# Minibinder mutants against a DUF2147 protein

The target is a DUF2147 domain-containing protein from Burkholderiales.

Target sequence: MTRGILAGLLLAVTGSVWAQANPAGLWRTIDDESGKEKSLVRIVESGGVYTAKVEKITDPAKAAEVCEKCSDERKGQPIVGMTILRGVKQDADDKGLWDGGDILDPKNGKVYKVRLKPIDDGKKLEVRGYIGAPLFGRTQTWIRVE

Starting binder sequence: SLDDFYFPEDPSSPEARAEMRRQFRQFQRDFEVMKEMYINLPNLFFGYGGDDDEQQGHMNPNQQREFQEMIEAYQAYVREFRRYMRQQ

All structures and shifts in binding described here are computed predictions, with no measurement to confirm them.

## Mutant 1

The starting binder is the first template, the design to beat. Its loop residue Asp4 rests against target Pro134. What does isoleucine in place of Asp4 do?

Result: The mutant ranks worse and is set aside. It has no reliably modelled binding position, so contacts cannot explain the loss.

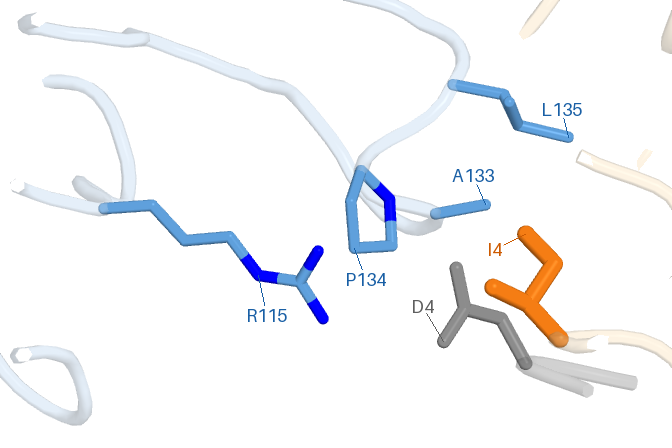
Isoleucine (orange) in place of Asp4 (gray), overlaid on the template's pose, with target Arg115, Pro134 and Leu135 in blue. Throughout, dashed lines are the polar contacts of just the one model drawn; the text follows the consensus of the predictions, so the two can differ.

## Mutant 2

Binder loop residue Tyr48 makes a backbone hydrogen bond to target Lys62. How does asparagine in place of Tyr48 fare?

Result: This is a poorer predicted binder, with no convincing complex. Asparagine could offer the same backbone bond, which suggests that the tyrosine side chain itself matters.

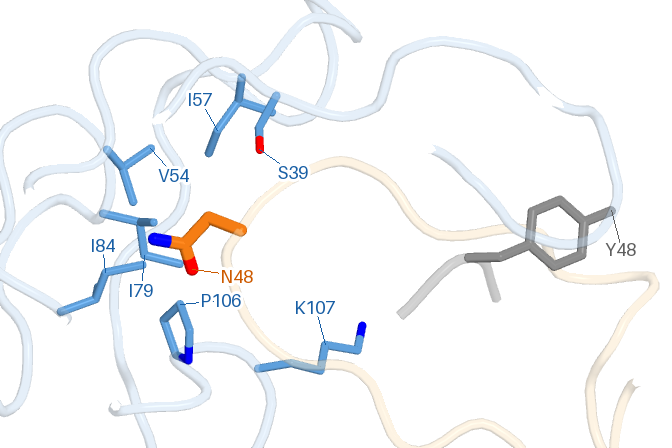
Asparagine in place of Tyr48, overlaid on the template's pose near target Ser39, Ile57 and Ile79.

## Mutant 3

Ala73, in binder helix 2, touches target Leu135. What follows from serine in place of Ala73?

Result: The ranking is about the same, and the template stays. Serine still touches target Leu135, probably because it is close to alanine in size, while binder Phe45, Phe46 and Tyr48 rearrange their contacts.

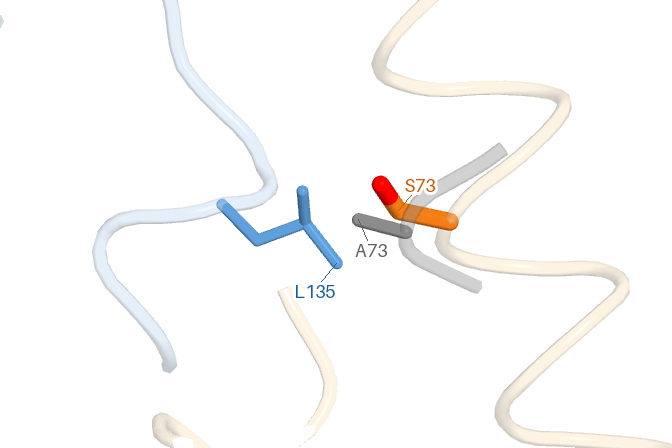
Serine in place of Ala73, beside target Leu135.

## Mutant 4

Binder Asp4 touches target Pro134, while Tyr38 in helix 1 lies against target Gly137 and Arg138 and hydrogen-bonds to the Gly137 backbone. What happens with leucine in place of Asp4 and phenylalanine in place of Tyr38?

Result: The pair gives a predicted loss and no dependable placement. Phenylalanine lacks tyrosine's hydrogen-bonding hydroxyl, but a hydrophobic residue at position 4 ranks worse alone in mutant 1, so either mutation could be responsible.

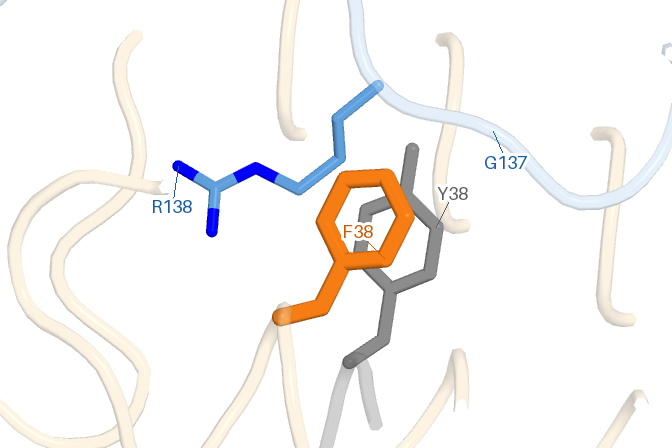
Phenylalanine in place of Tyr38, with target Gly137 and Arg138.

## Mutant 5

Phe31, in binder helix 1, sits against target Phe136. How does isoleucine in place of Phe31 compare?

Result: It ranks worse, and its position on the target is uncertain. Isoleucine is still hydrophobic, so the fit against target Phe136 may depend on a ring's reach and flat face.

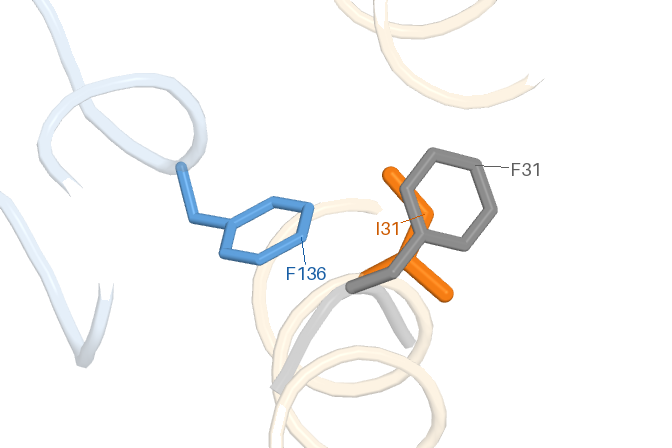
Isoleucine in place of Phe31, next to target Phe136.

## Mutant 6

Binder loop residue Gly47 only grazes target Lys38, Lys62 and Lys107. What is the effect of glutamine in place of Gly47?

Result: Predicted binding is essentially unchanged, and the mutation is not kept. Glutamine hydrogen-bonds to target Asp32 and the Ile30 backbone, and touches target Lys38 and Gln140. Losses nearby, including the backbone bond from binder Phe46 to target Lys38, may cancel these additions.

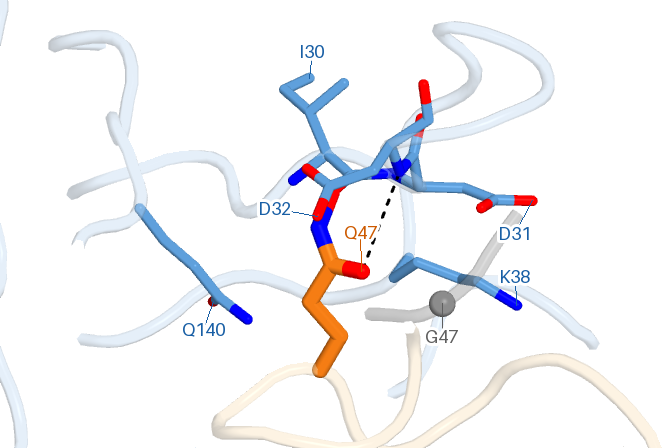
Glutamine in place of Gly47, with the template overlaid on the new pose near target Ile30, Asp32, Lys38 and Gln140.

## Mutant 7

Asp30 and Phe31, neighbours in binder helix 1, both contact target Phe136. What comes of serine in place of Asp30 together with serine in place of Phe31?

Result: The mutant is a poorer predicted binder and cannot be placed with confidence. Given mutant 5, losing the ring could be enough, although the two effects are not separated here.

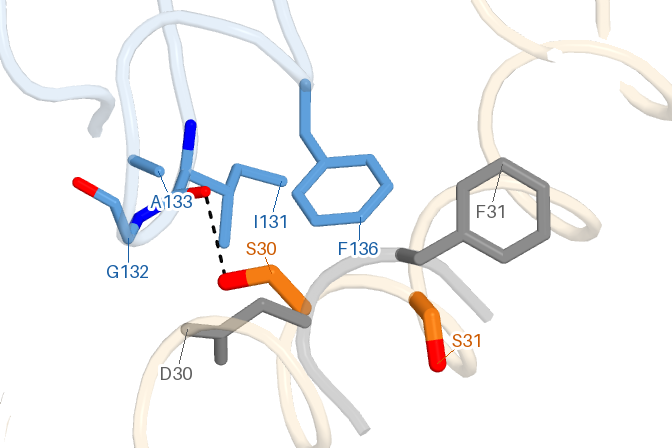
Serines in place of Asp30 and Phe31, near target Ile131, Ala133 and Phe136.

## Mutant 8

Binder Asp30 meets target Phe136 from helix 1, and binder Ala73 meets target Leu135 from helix 2. How do isoleucine in place of Asp30 and valine in place of Ala73 rank?

Result: They come out roughly level with the template, which stays. Both contacts survive in a shifted pose, and the new isoleucine also reaches target Ile131. Possibly offsetting this, binder Met34 leaves target Ile131, and binder Met37 leaves target Lys110 and Tyr112.

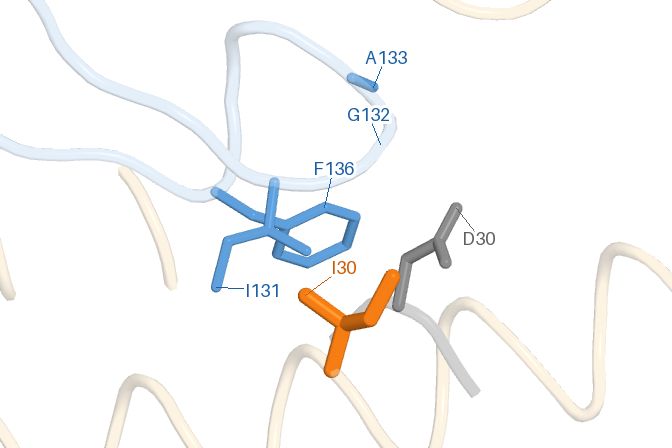
Isoleucine in place of Asp30, with target Ile131, Ala133 and Phe136.

## Mutant 9

In the loop between the binder's helices, Asn43 brushes target Asp105 and Arg138, and Tyr48 makes its backbone bond to target Lys62. What do lysine in place of Asn43 and aspartate in place of Tyr48 bring?

Result: They bring a predicted loss, with no trustworthy pose. Removing the tyrosine may hurt, as in mutant 2, and target Arg138 might repel the lysine, but neither cause is isolated.

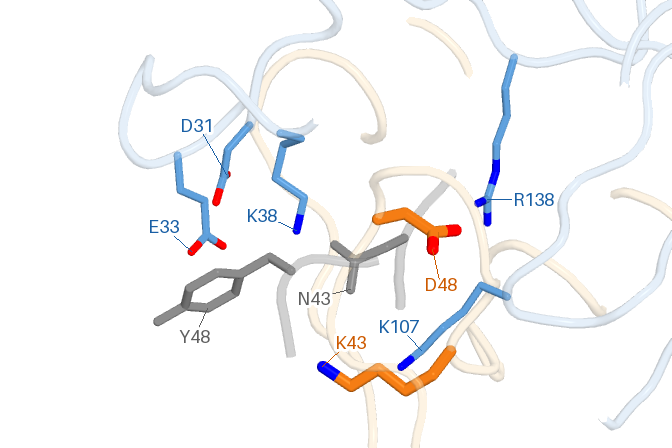
Lysine in place of Asn43 and aspartate in place of Tyr48, overlaid on the template's pose near target Glu33, Lys107 and Arg138.

## Mutant 10

Binder loop residue Leu41 makes a backbone hydrogen bond to target Arg138, and Asn60, further along the loop, skims target Asp32. What happens with phenylalanine in place of Leu41 and serine in place of Asn60?

Result: The mutant ranks better and becomes the template. Phe41 keeps the backbone bond, and Ser60 touches target Glu33. Binder Phe46 trades target Lys38 and Val54 for Ile103, Val127 and a backbone bond to Gln140. Better seating of the loop may explain the gain, though neither mutation can be credited alone.

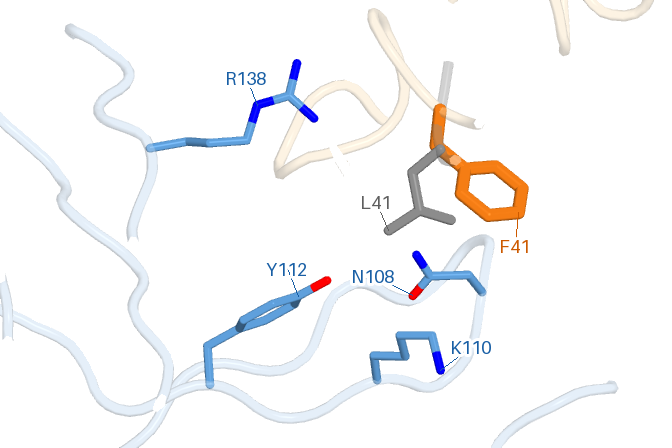
Phenylalanine in place of Leu41, near target Asn108, Lys110, Tyr112 and Arg138.

## Mutant 11

Met34, in binder helix 1, nestles among target Ile131, Phe136, Gly137 and Arg138. How does alanine in place of Met34 fare?

Result: It ranks worse. Of those partners, alanine reaches only Phe136. The short side chain probably leaves a gap that new contacts from binder Met37, Phe46 and Gln63 do not make up for.

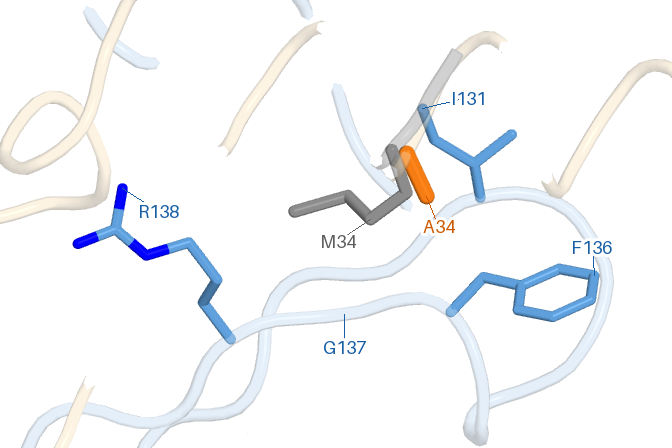
Alanine in place of Met34, with target Ile131, Phe136, Gly137 and Arg138.

## Mutant 12

In this template, binder Asp4 has no consistent target partner, while Tyr74 in helix 2 leans on target Phe136. What follows from glutamate in place of Asp4 and glutamate in place of Tyr74?

Result: A predicted loss follows. Glu4 hydrogen-bonds to the backbone of target Leu135, but Glu74 makes no lasting contact, and binder Asp52 loses its salt bridge to target Lys62. The missing aromatic contact is a plausible cause, though it is not tested alone.

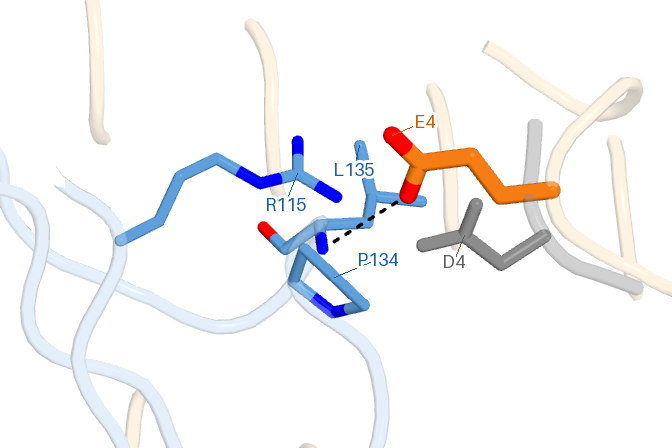
Glutamate in place of Asp4, near target Arg115, Pro134 and Leu135.

## Mutant 13

Asp30 in binder helix 1 now touches target Ile131 and Phe136. What does leucine in place of Asp30 do?

Result: It makes a poorer predicted binder. Leucine touches the same residues, so the contacts do not explain the result. Hydrophobic neighbours are no guarantee that a hydrophobic replacement will help.

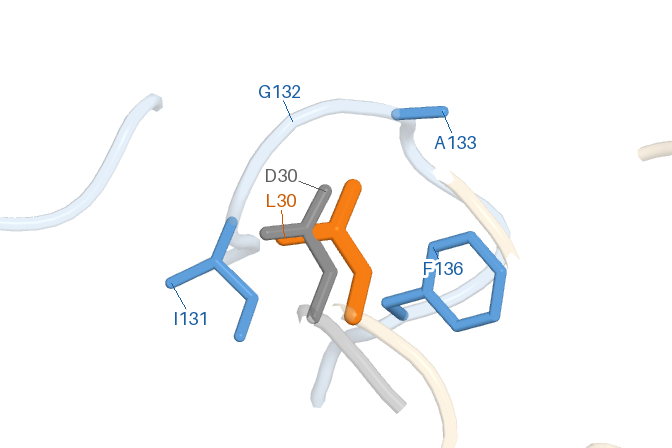
Leucine in place of Asp30, beside target Ile131 and Phe136.

## Mutant 14

Binder loop residue Pro42 makes only glancing contact with target Arg138. How does alanine in place of Pro42 compare?

Result: It ranks far worse, and no reliable complex emerges. Proline restricts the backbone, so it may hold the loop in a shape that presents binder Phe41, Phe45 and Phe46 to the target.

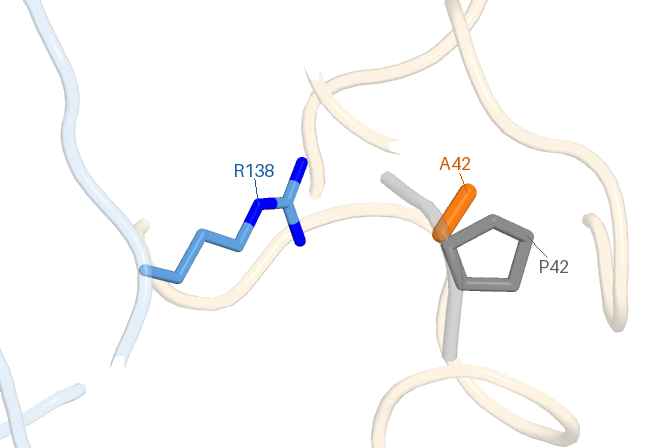
Alanine in place of Pro42, near target Arg138.

## Mutant 15

Ala73 in binder helix 2 still rests on target Leu135. What is the effect of glycine in place of Ala73?

Result: The predicted gain is large, and this mutant becomes the template. Glycine hardly contacts Leu135, but binder Asp4 now hydrogen-bonds to that residue's backbone. Binder Phe5 reaches target Phe136 and binder Tyr48 lies against target Lys62, while binder Ser60 leaves target Glu33. Removing the side chain may let the target loop settle closer, an opening that serine and valine would not offer.

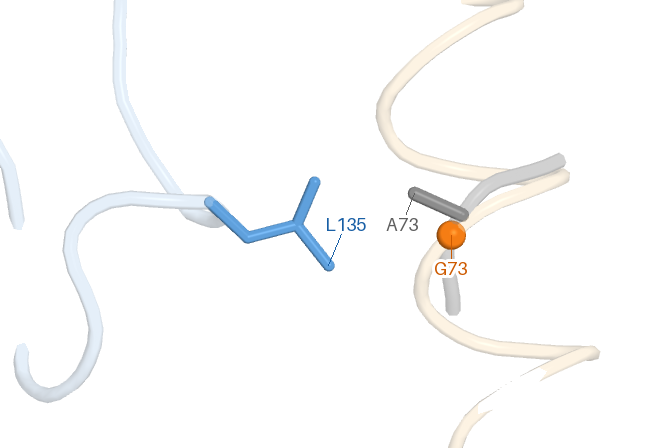
Glycine in place of Ala73, beside target Leu135.

## Mutant 16

Binder Asp4 now touches target Pro134 and bonds to the Leu135 backbone, while binder loop residue Asn43 grazes target Asp31 and Glu33. How do phenylalanine in place of Asp4 and tyrosine in place of Asn43 fare?

Result: The mutant is a far poorer predicted binder, with no credible placement. Phenylalanine cannot form aspartate's side-chain hydrogen bonds, and either ring might crowd its loop. Their separate effects are unknown.

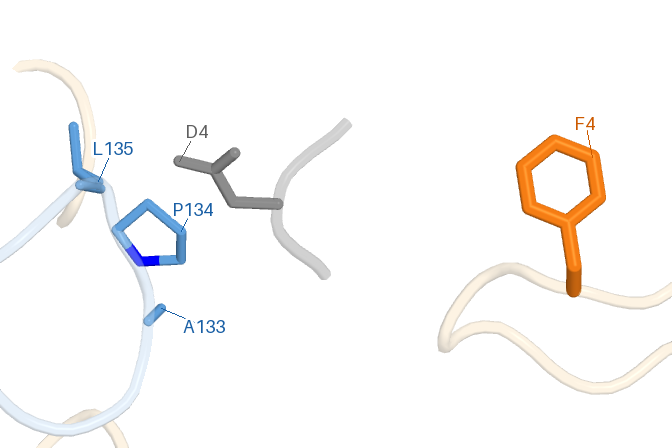
Phenylalanine in place of Asp4, overlaid on the template's pose near target Ala133, Pro134 and Leu135.

## Mutant 17

Met34 in binder helix 1 is now surrounded by target Tyr112, Ile131, Phe136 and Gly137. What comes of arginine in place of Met34?

Result: There is a large predicted loss, and the pose is unresolved. Arginine probably forces a bulky charged group into a mostly nonpolar site. Together with mutant 11, this suggests that the site needs filling with something hydrophobic.

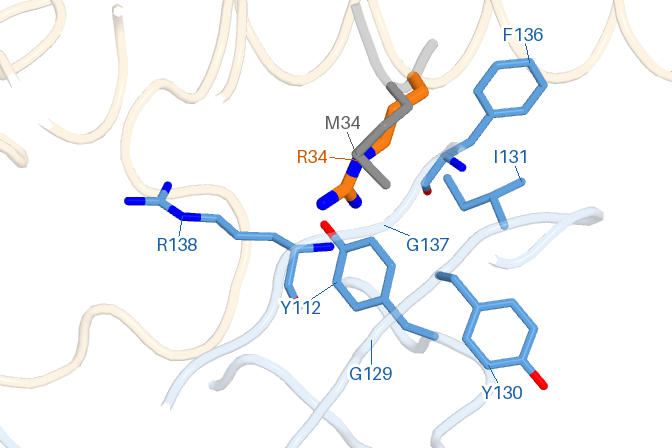
Arginine in place of Met34, among target Tyr112, Ile131, Phe136 and Arg138.

## Mutant 18

Met37, in binder helix 1, makes a backbone hydrogen bond to target Arg138. How does aspartate in place of Met37 rank?

Result: It ranks better and is carried forward. Aspartate keeps the backbone bond, forms a salt bridge with target Lys110 and hydrogen-bonds to target Tyr112. Elsewhere, binder Phe41 gains target Asn108, while binder Tyr48 and Met70 lose target Lys62 and Leu135, respectively. The gain likely comes from pairing a carboxylate with the lysine's charge and the tyrosine's hydroxyl.

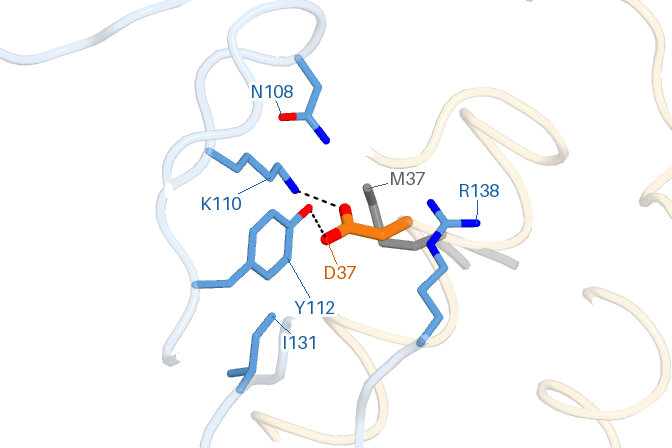
Aspartate in place of Met37, with target Lys110, Tyr112 and Arg138.

## What the predictions favor

Mutant 18 is the best design overall and ranks far better than the start. It carries aspartate in place of Met37, phenylalanine in place of Leu41, serine in place of Asn60 and glycine in place of Ala73.

Final binder sequence: SLDDFYFPEDPSSPEARAEMRRQFRQFQRDFEVMKEDYINFPNLFFGYGGDDDEQQGHMSPNQQREFQEMIEGYQAYVREFRRYMRQQ

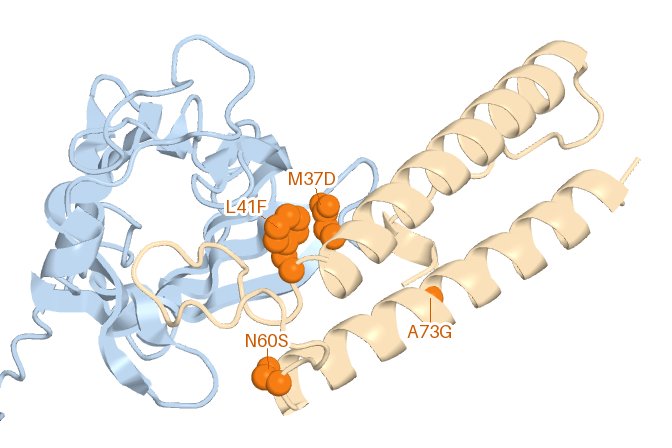
The final complex, with the target pale blue, the binder pale orange and the side chains that differ from the start as orange spheres.

The predictions favor a largely hydrophobic cradle around target Phe136, formed by binder Phe5, Phe27, Phe31, Met34, Met70 and Tyr74. Position 31 appears to need a ring, position 34 a long nonpolar side chain, and nearby position 73 does best with none. In the binder's long loop, Phe46 covers target Ile103 and Val127, Tyr48 meets target Ile57 and Ile79, and Pro42 probably sets the shape. Phe41 and Ser60 are supported only as a pair.

Around these patches, the favored polar groups have specific partners, notably binder Asp37 with target Lys110 and Tyr112. The final model also joins binder Tyr38 to the target Gly137 backbone, and binder Asp52, Glu54 and Glu66 to target Lys62, Lys107 and Arg128, respectively, though none of these is tested alone.

The predictions argue against shrinking or charging binder Met34, removing the rings at 31 and 48, replacing Pro42, or putting a hydrophobic residue at 4 or leucine at 30.